Biochemist: The site on this DUF6950 domain-containing protein from Acidobacteriaceae is mostly loop, mixing charged, polar and greasy side chains. An antibody Fv must cover the greasy ones while compensating polar groups for the water they lose.

The target sequence is MSLPKKQHWHTRAFHPFLVDRAQTPFAWGTNDCALFSADAILANTGVDIATDFRGKYTDKRSAFLLIRSLTGGSTVADAAAYCAQKHGLVEHQHPLMAKRGDLVVVADGDELICGVVHLSGHVISVSESDTVRLPITKVVRSWSV

The starting Fv is VH: QVQLQESGPGLVKPSETLSLTCTVSGFLTEDNWYHWVRQAPGKGLEWLGVINLDDLILYNTPFTSRLTISVDTSKNQFSLKLSSVTAADTAVYYCARVNSGNREHWGQGTLVTVSS VL: EIVLTQSPDFQSVTPKEKVTITCRASQSVGNYVHWYQQKPDQSPKLLIKHASELVSGIPSRFSGSGSGTDFTLTINSLEAEDAATYYCQQSLHLPLTFGQGTKLEIK

Structure prediction before any mutation:
């Protein structure tokens, strides 16, 4: 099951969202990889998958305490899975088979990063150091949006 | 229920191009991934690649230089071309569709023999 | 490339008995192992996804378990119609790969 996307969502919602967010720096609790991804999905579908997280943490420590509280786990992948399950999003059998607009978790070294699939087979997100643009081949979990 | 059917020549000469088409009942849609898988006689399954309608294509690495997967939405078909074939490419070729709910639909398979 | 090694390659089994087929991955694949059944002259049929999730419409005598590198398919009370070749498949790393297969026959 996936969320219904808005009419012409890729040109009228997703692209404008990315342009608008391009100048916004990383910040825990407002523009981190998880909330960036949830905001992209919200722009594309009108559904906020992160309502149990939004507004409830302000830094890295409180973010991971909340993940543990809600999921029993310790990673952004656990948070993504929680939000996906709550909203009935189906996890792809083959995580590398994610399509444009899908929620993903990528591995970059030892770090897990939430993101959304974009054109040319890349995942886009934000991290503490900069904007993230990684090839889809780095995806380790994915859900149909 | 969705049905898939492979079609194409059953015999291909060495060094030529193997070309197959998979016809899907109904329409090709953005929520699906379209795979090619093959099975040499008496052997196991080998994944060749996959395509979706957003032009995302993934190939099995050894085949990258010889394999092309494409779609034709007007005919509800996706296709495979494998160039420079040898006897090692003799196999039953299957097409398959995986939807966003992880349900799979497979064609019946078509045998392609590479022989002079 | 991830190599999946199945055991046994072949097994002849009496009806109603329990059958266990194993799959070992050359490196961790999490729970991204799926089990397929293939009968002679037929296309593969998905039985189990994500190591343990039974596909809708598949008989409950089939079950799967495992994570990481070691996975098991179990048929708890073999039926004659279960004679087939069984493949595990991993989907975490490219290329997608299958085990060599386990052929199951009825005595």

Structural biologist: All structures and binding effects here are inferred by computation, not measured. HC and LC mark the antibody's heavy and light chains, and unprefixed residues are the target's. Numbering runs sequentially along each chain. Each variant is built on and compared with the reference, the best design so far.

Biochemist: What does HC D54E do in CDR-H2?

Structural biologist: It is predicted to be neutral. The aspartate forms a salt bridge with R100, whereas the longer glutamate hydrogen-bonds to that residue's backbone and still rests against it. LC H50 also loses its bond to the H92 backbone. The starting design remains the reference.

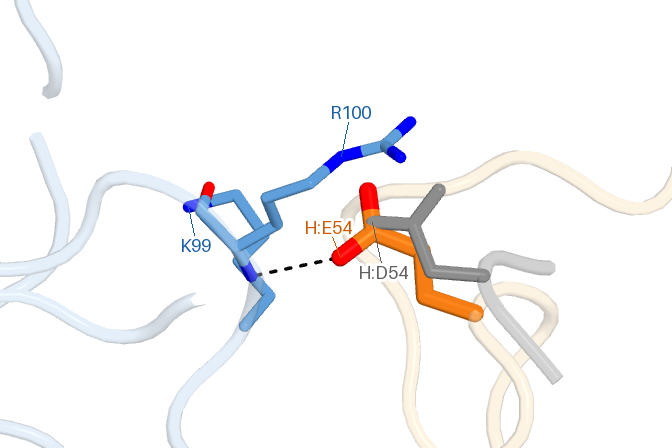
HC D54E is shown near K99 and R100, with the old side chain gray, the new one orange and target residues blue. Only one of the repeated predictions is pictured each time, with dashes for its possible hydrogen bonds; the text goes by what most predictions agree on, which may be fewer bonds.

Biochemist: And HC S100Y, in CDR-H3?

Structural biologist: That is predicted to be damaging. The serine only grazes M1, V90 and S144. There may be too little room for a ring, but the variant cannot be placed reliably, so that is conjecture.

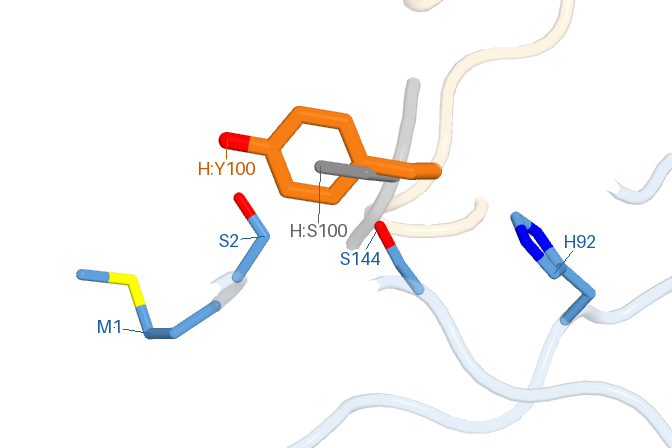
HC S100Y is shown with target M1, S2, H92 and S144.

Biochemist: What about HC D31E in CDR-H1?

Structural biologist: It is predicted to be tolerated, without gain. The aspartate brushes K99, and the glutamate brushes both K99 and S2, suggesting a peripheral position.

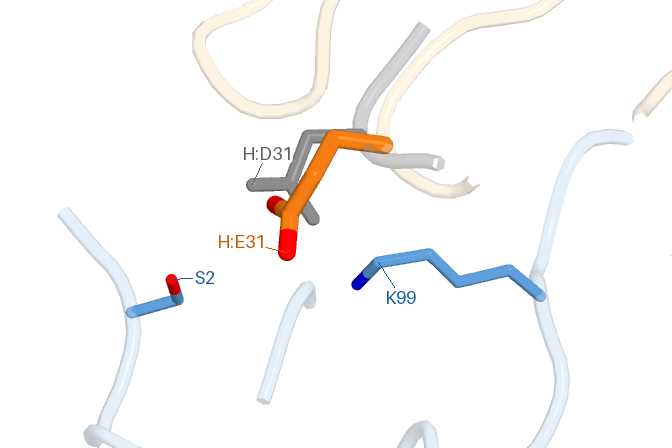
HC D31E appears beside target S2 and K99.

Biochemist: How does LC L92I fare in CDR-L3?

Structural biologist: The prediction is neutral. Isoleucine keeps leucine's hydrophobic contact with V140 and also reaches P95, but the extra contact brings no evident benefit. Leucine stays.

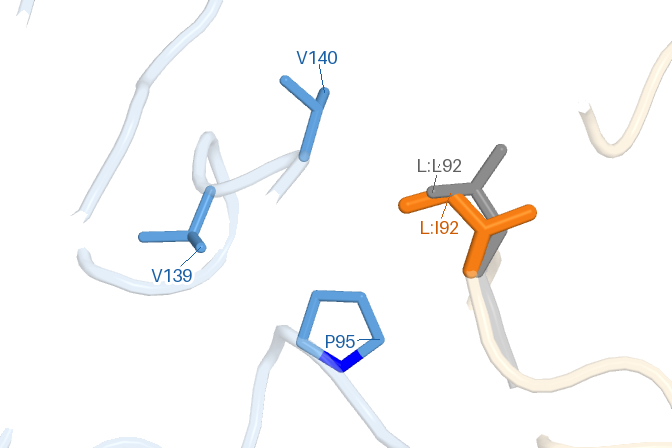
LC L92I is drawn with target P95, V139 and V140.

Biochemist: And LC L94H, in the same loop?

Structural biologist: This is predicted to be tolerated, leaving the reference unchanged. Either side chain lies against target L96, so that contact apparently need not be aliphatic. LC H50 loses its bond to the H92 backbone.

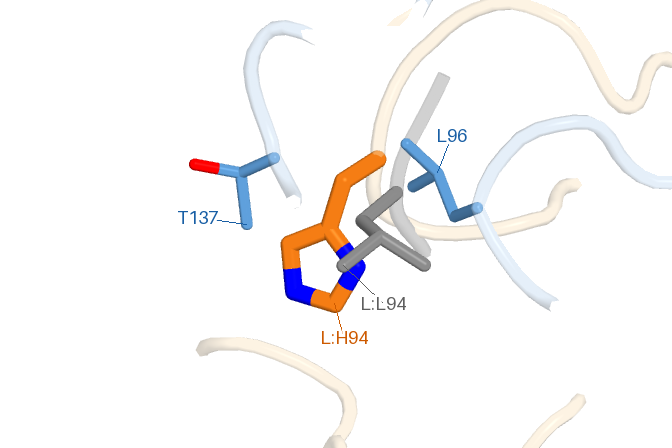
LC L94H is shown with target L96 and T137.

Biochemist: What happens with LC S91G, also in CDR-L3?

Structural biologist: It is predicted to be strongly advantageous and becomes the reference. The serine presses against H94 and hydrogen-bonds to it and to the Q93 backbone, while glycine only skims Q93, H94 and P95. Elsewhere, HC W47 now meets M97, LC Y32 packs against E91, and LC K49 reaches Q93. Removing the side chain may let the target loop settle better, outweighing the lost bonds.

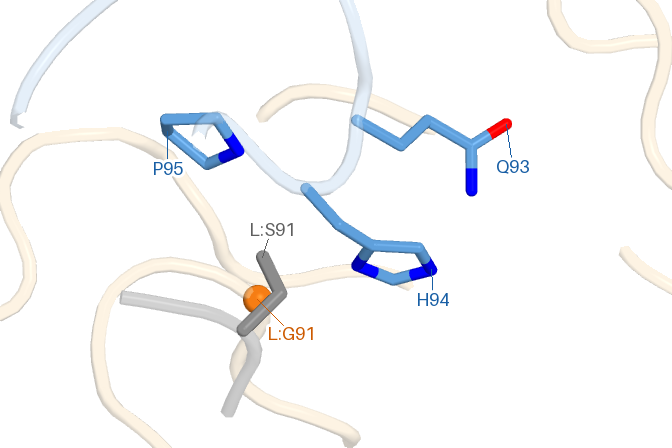
LC S91G appears with target Q93, H94 and P95.

Biochemist: On that background, what does HC D54E do?

Structural biologist: Again it is predicted to be neutral, and is not kept. Glutamate retains the R100 salt bridge, adds packing and a bond to the R100 backbone, and bonds through its own backbone to S120. Ordering a more flexible side chain might offset those gains.

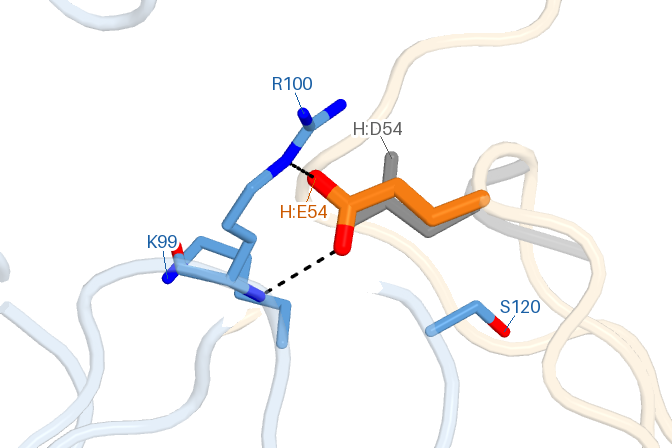
HC D54E is drawn with target K99, R100 and S120.

Biochemist: What about LC G91Y?

Structural biologist: A severely deleterious effect is predicted. No dependable bound arrangement emerges, but a ring plausibly cannot fit where glycine lies beside Q93, H94 and P95.

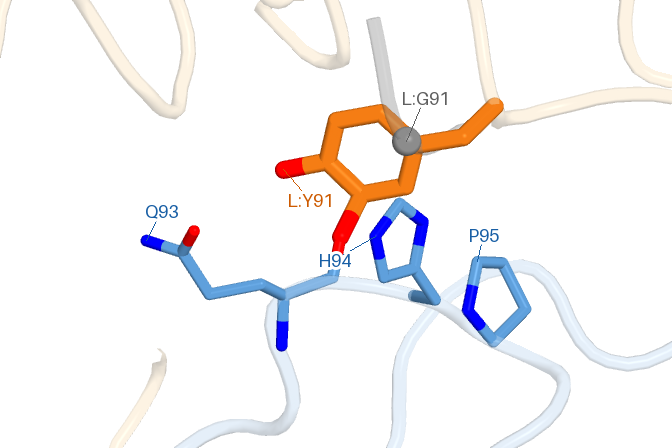
LC G91Y is shown with target Q93, H94 and P95.

Biochemist: And LC Y32K in CDR-L1?

Structural biologist: That is predicted to be tolerated, though tyrosine stays. Tyrosine hydrogen-bonds to E91 and R141 and lies against E91 and P95. Lysine keeps the P95 contact and forms a salt bridge with E91, but approaches the positive R141. Attraction and repulsion may roughly cancel.

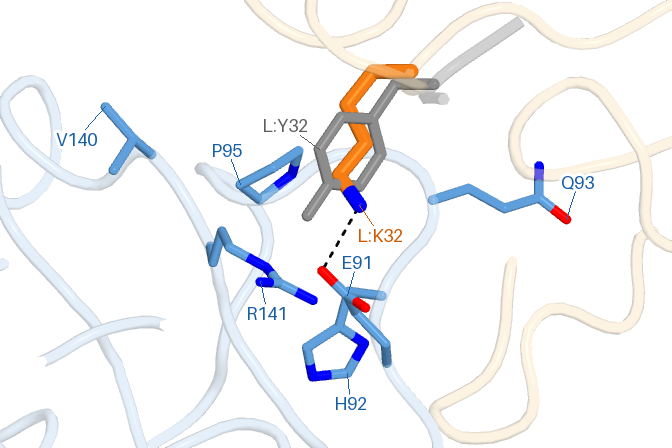
LC Y32K appears with target residues including E91, P95 and R141.

Biochemist: How does HC N52D fare in CDR-H2?

Structural biologist: It is predicted to be deleterious. Asparagine lightly touches K99, yet aspartate finds no stable partner despite its complementary charge. HC W33 gains packing with H92 and K99 but loses its bond to the M97 backbone, while HC W47 leaves M97 and HC L56 leaves I136. The asparagine may help position its neighbors.

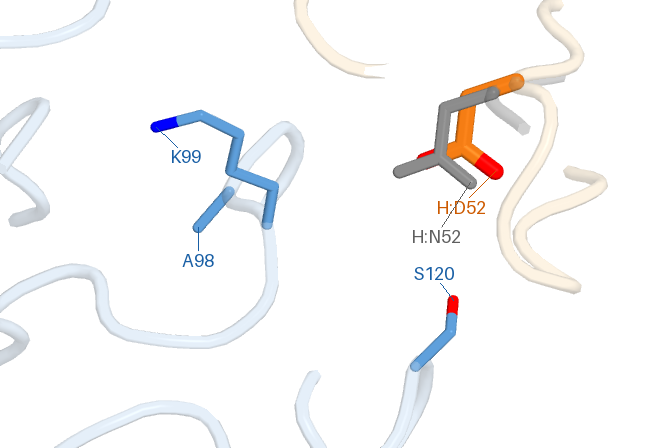
HC N52D is drawn with target A98, K99 and S120.

Biochemist: What does LC L96D do in CDR-L3?

Structural biologist: The substitution is predicted to be highly damaging. Leucine nestles against H94 and M97. The variant's binding geometry is uncertain, but aspartate would probably sacrifice that packing and bury a charge, which is costly to strip of water.

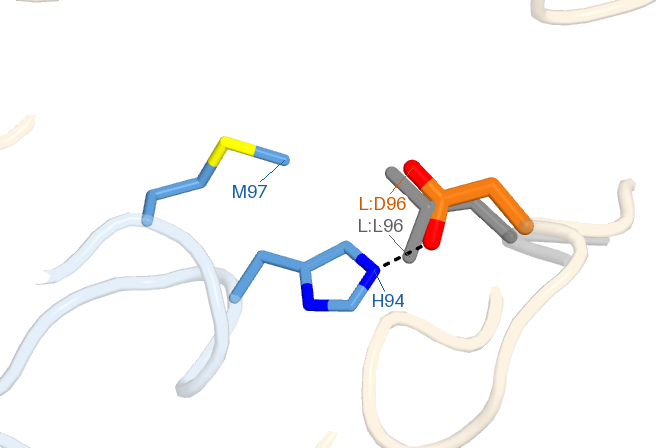
LC L96D is shown with target H94 and M97.

Biochemist: And LC G91L?

Structural biologist: It is predicted to be strongly deleterious. The modelled complex is too uncertain to assign contacts. Since aliphatic leucine fails as aromatic tyrosine does, bulk beside Q93 and H94 is the likely problem.

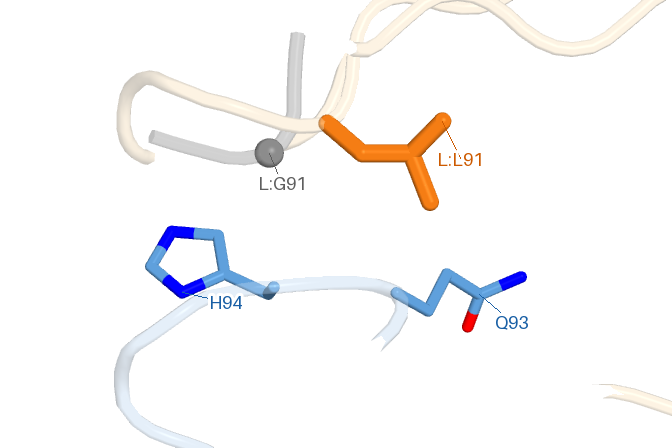
LC G91L appears beside target Q93 and H94.

Biochemist: What about HC E104Q in CDR-H3?

Structural biologist: This is predicted to be beneficial, and the reference becomes LC S91G + HC E104Q. Both side chains hydrogen-bond to Q93, so the contacts alone do not explain the gain. Perhaps an amide serves this uncharged partner at a lower desolvation cost than a carboxylate.

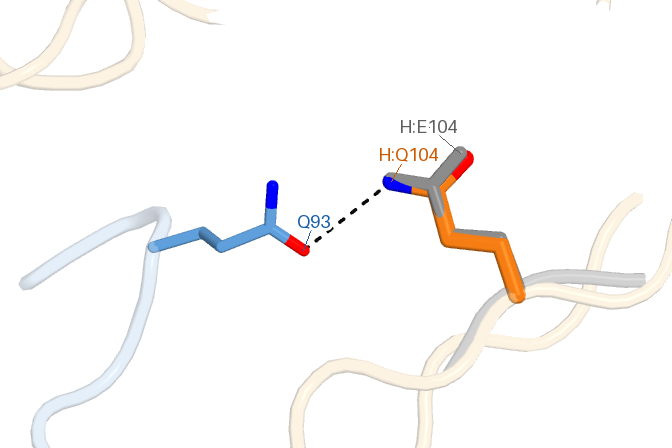
HC E104Q is drawn with target Q93.

Biochemist: What if LC G91S now restores the serine?

Structural biologist: The reversal is predicted to be very damaging. Serine recovers its packing against H94 and its bonds to H94 and the Q93 backbone. LC Y36 gains a bond to Q93, while LC Q89 loses its bond to H94. Even a small, hydrogen-bonding side chain seems to intrude here.

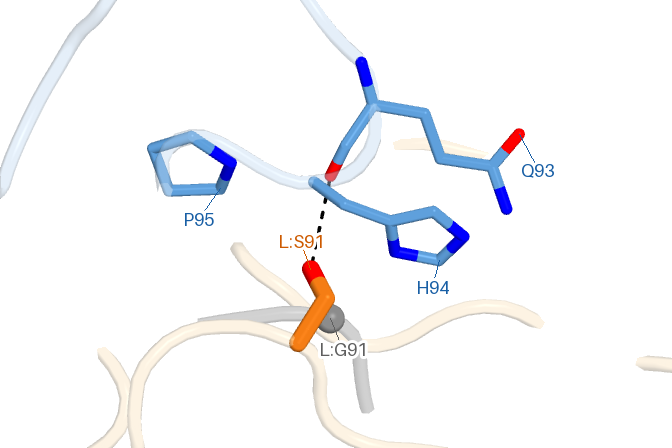
LC G91S is shown with target Q93, H94 and P95.

Biochemist: How does HC N52F fare?

Structural biologist: It is predicted to be severely deleterious. Asparagine just grazes A98 in this reference, whereas phenylalanine lies against K99. That contact does not explain the loss, though the ring, like aspartate, may disturb a local arrangement that suits the small neutral amide.

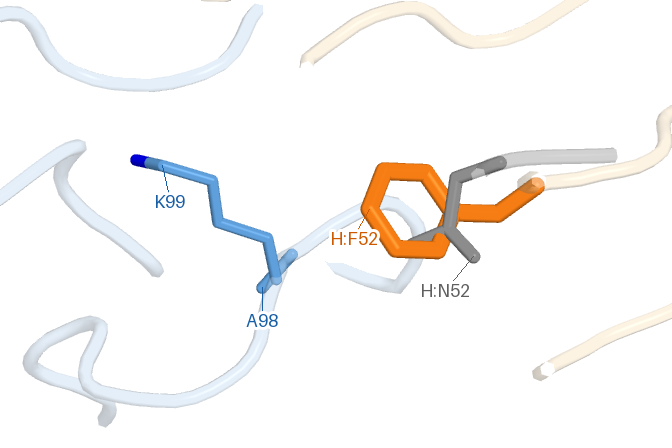
HC N52F appears with target A98 and K99.

Biochemist: And HC N102H in CDR-H3?

Structural biologist: A strongly damaging effect is predicted. Asparagine hydrogen-bonds to the backbone of E91 and Q93 and fits against H92 and Q93. Histidine instead rests on V90, and LC L92 loses contact with V140. The ring apparently cannot reproduce the amide's bonding geometry.

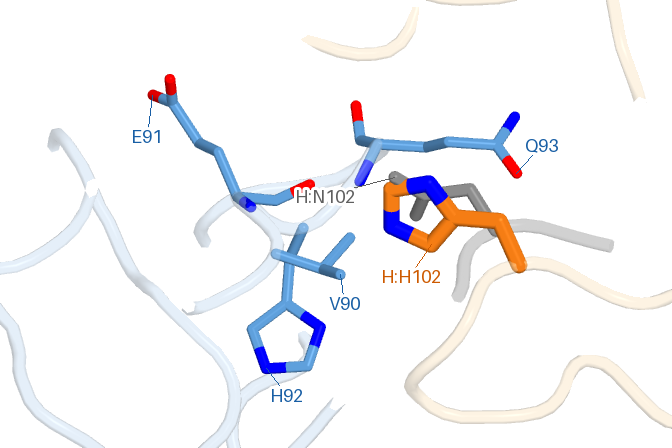
HC N102H is drawn with target V90, E91, H92 and Q93.

Biochemist: Which design is best overall?

Structural biologist: LC S91G + HC E104Q, which is predicted to be strongly advantageous over the start, with moderate confidence in its modelled interface.

Its sequence is VH: QVQLQESGPGLVKPSETLSLTCTVSGFLTEDNWYHWVRQAPGKGLEWLGVINLDDLILYNTPFTSRLTISVDTSKNQFSLKLSSVTAADTAVYYCARVNSGNRQHWGQGTLVTVSS VL: EIVLTQSPDFQSVTPKEKVTITCRASQSVGNYVHWYQQKPDQSPKLLIKHASELVSGIPSRFSGSGSGTDFTLTINSLEAEDAATYYCQQGLHLPLTFGQGTKLEIK

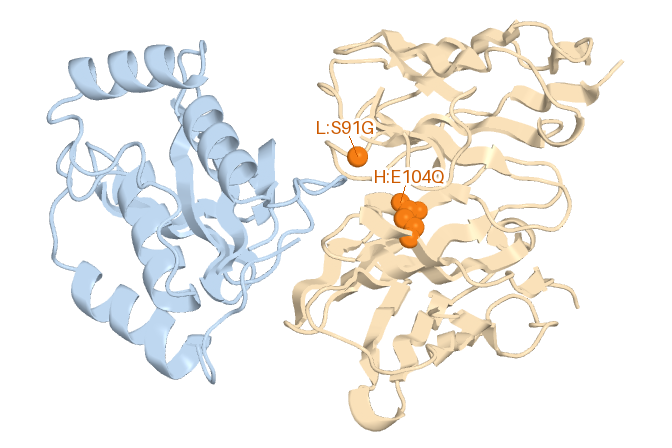
The final complex is shown with the target pale blue, the binder pale orange and the changes LC S91G + HC E104Q as orange spheres.

Biochemist: So what does this target want from a binder?

Structural biologist: The predictions favor a close fit around the loop from E91 to M97. That means glycine at LC 91 to leave room, asparagine at HC 102 to bond with the backbone, and neutral glutamine at HC 104 facing Q93. They also favor hydrophobic LC L96 against H94 and M97. HC W33, HC H35 and HC V50 surround M97 too, although no variant tests them.

Conservative substitutions at HC 31, HC 54 and LC 92 appear tolerated, as do lysine at LC 32 and histidine at LC 94. The predictions disfavor a side chain at LC 91, rings at HC 52, HC 100 or HC 102, and aspartate at HC 52 or LC 96.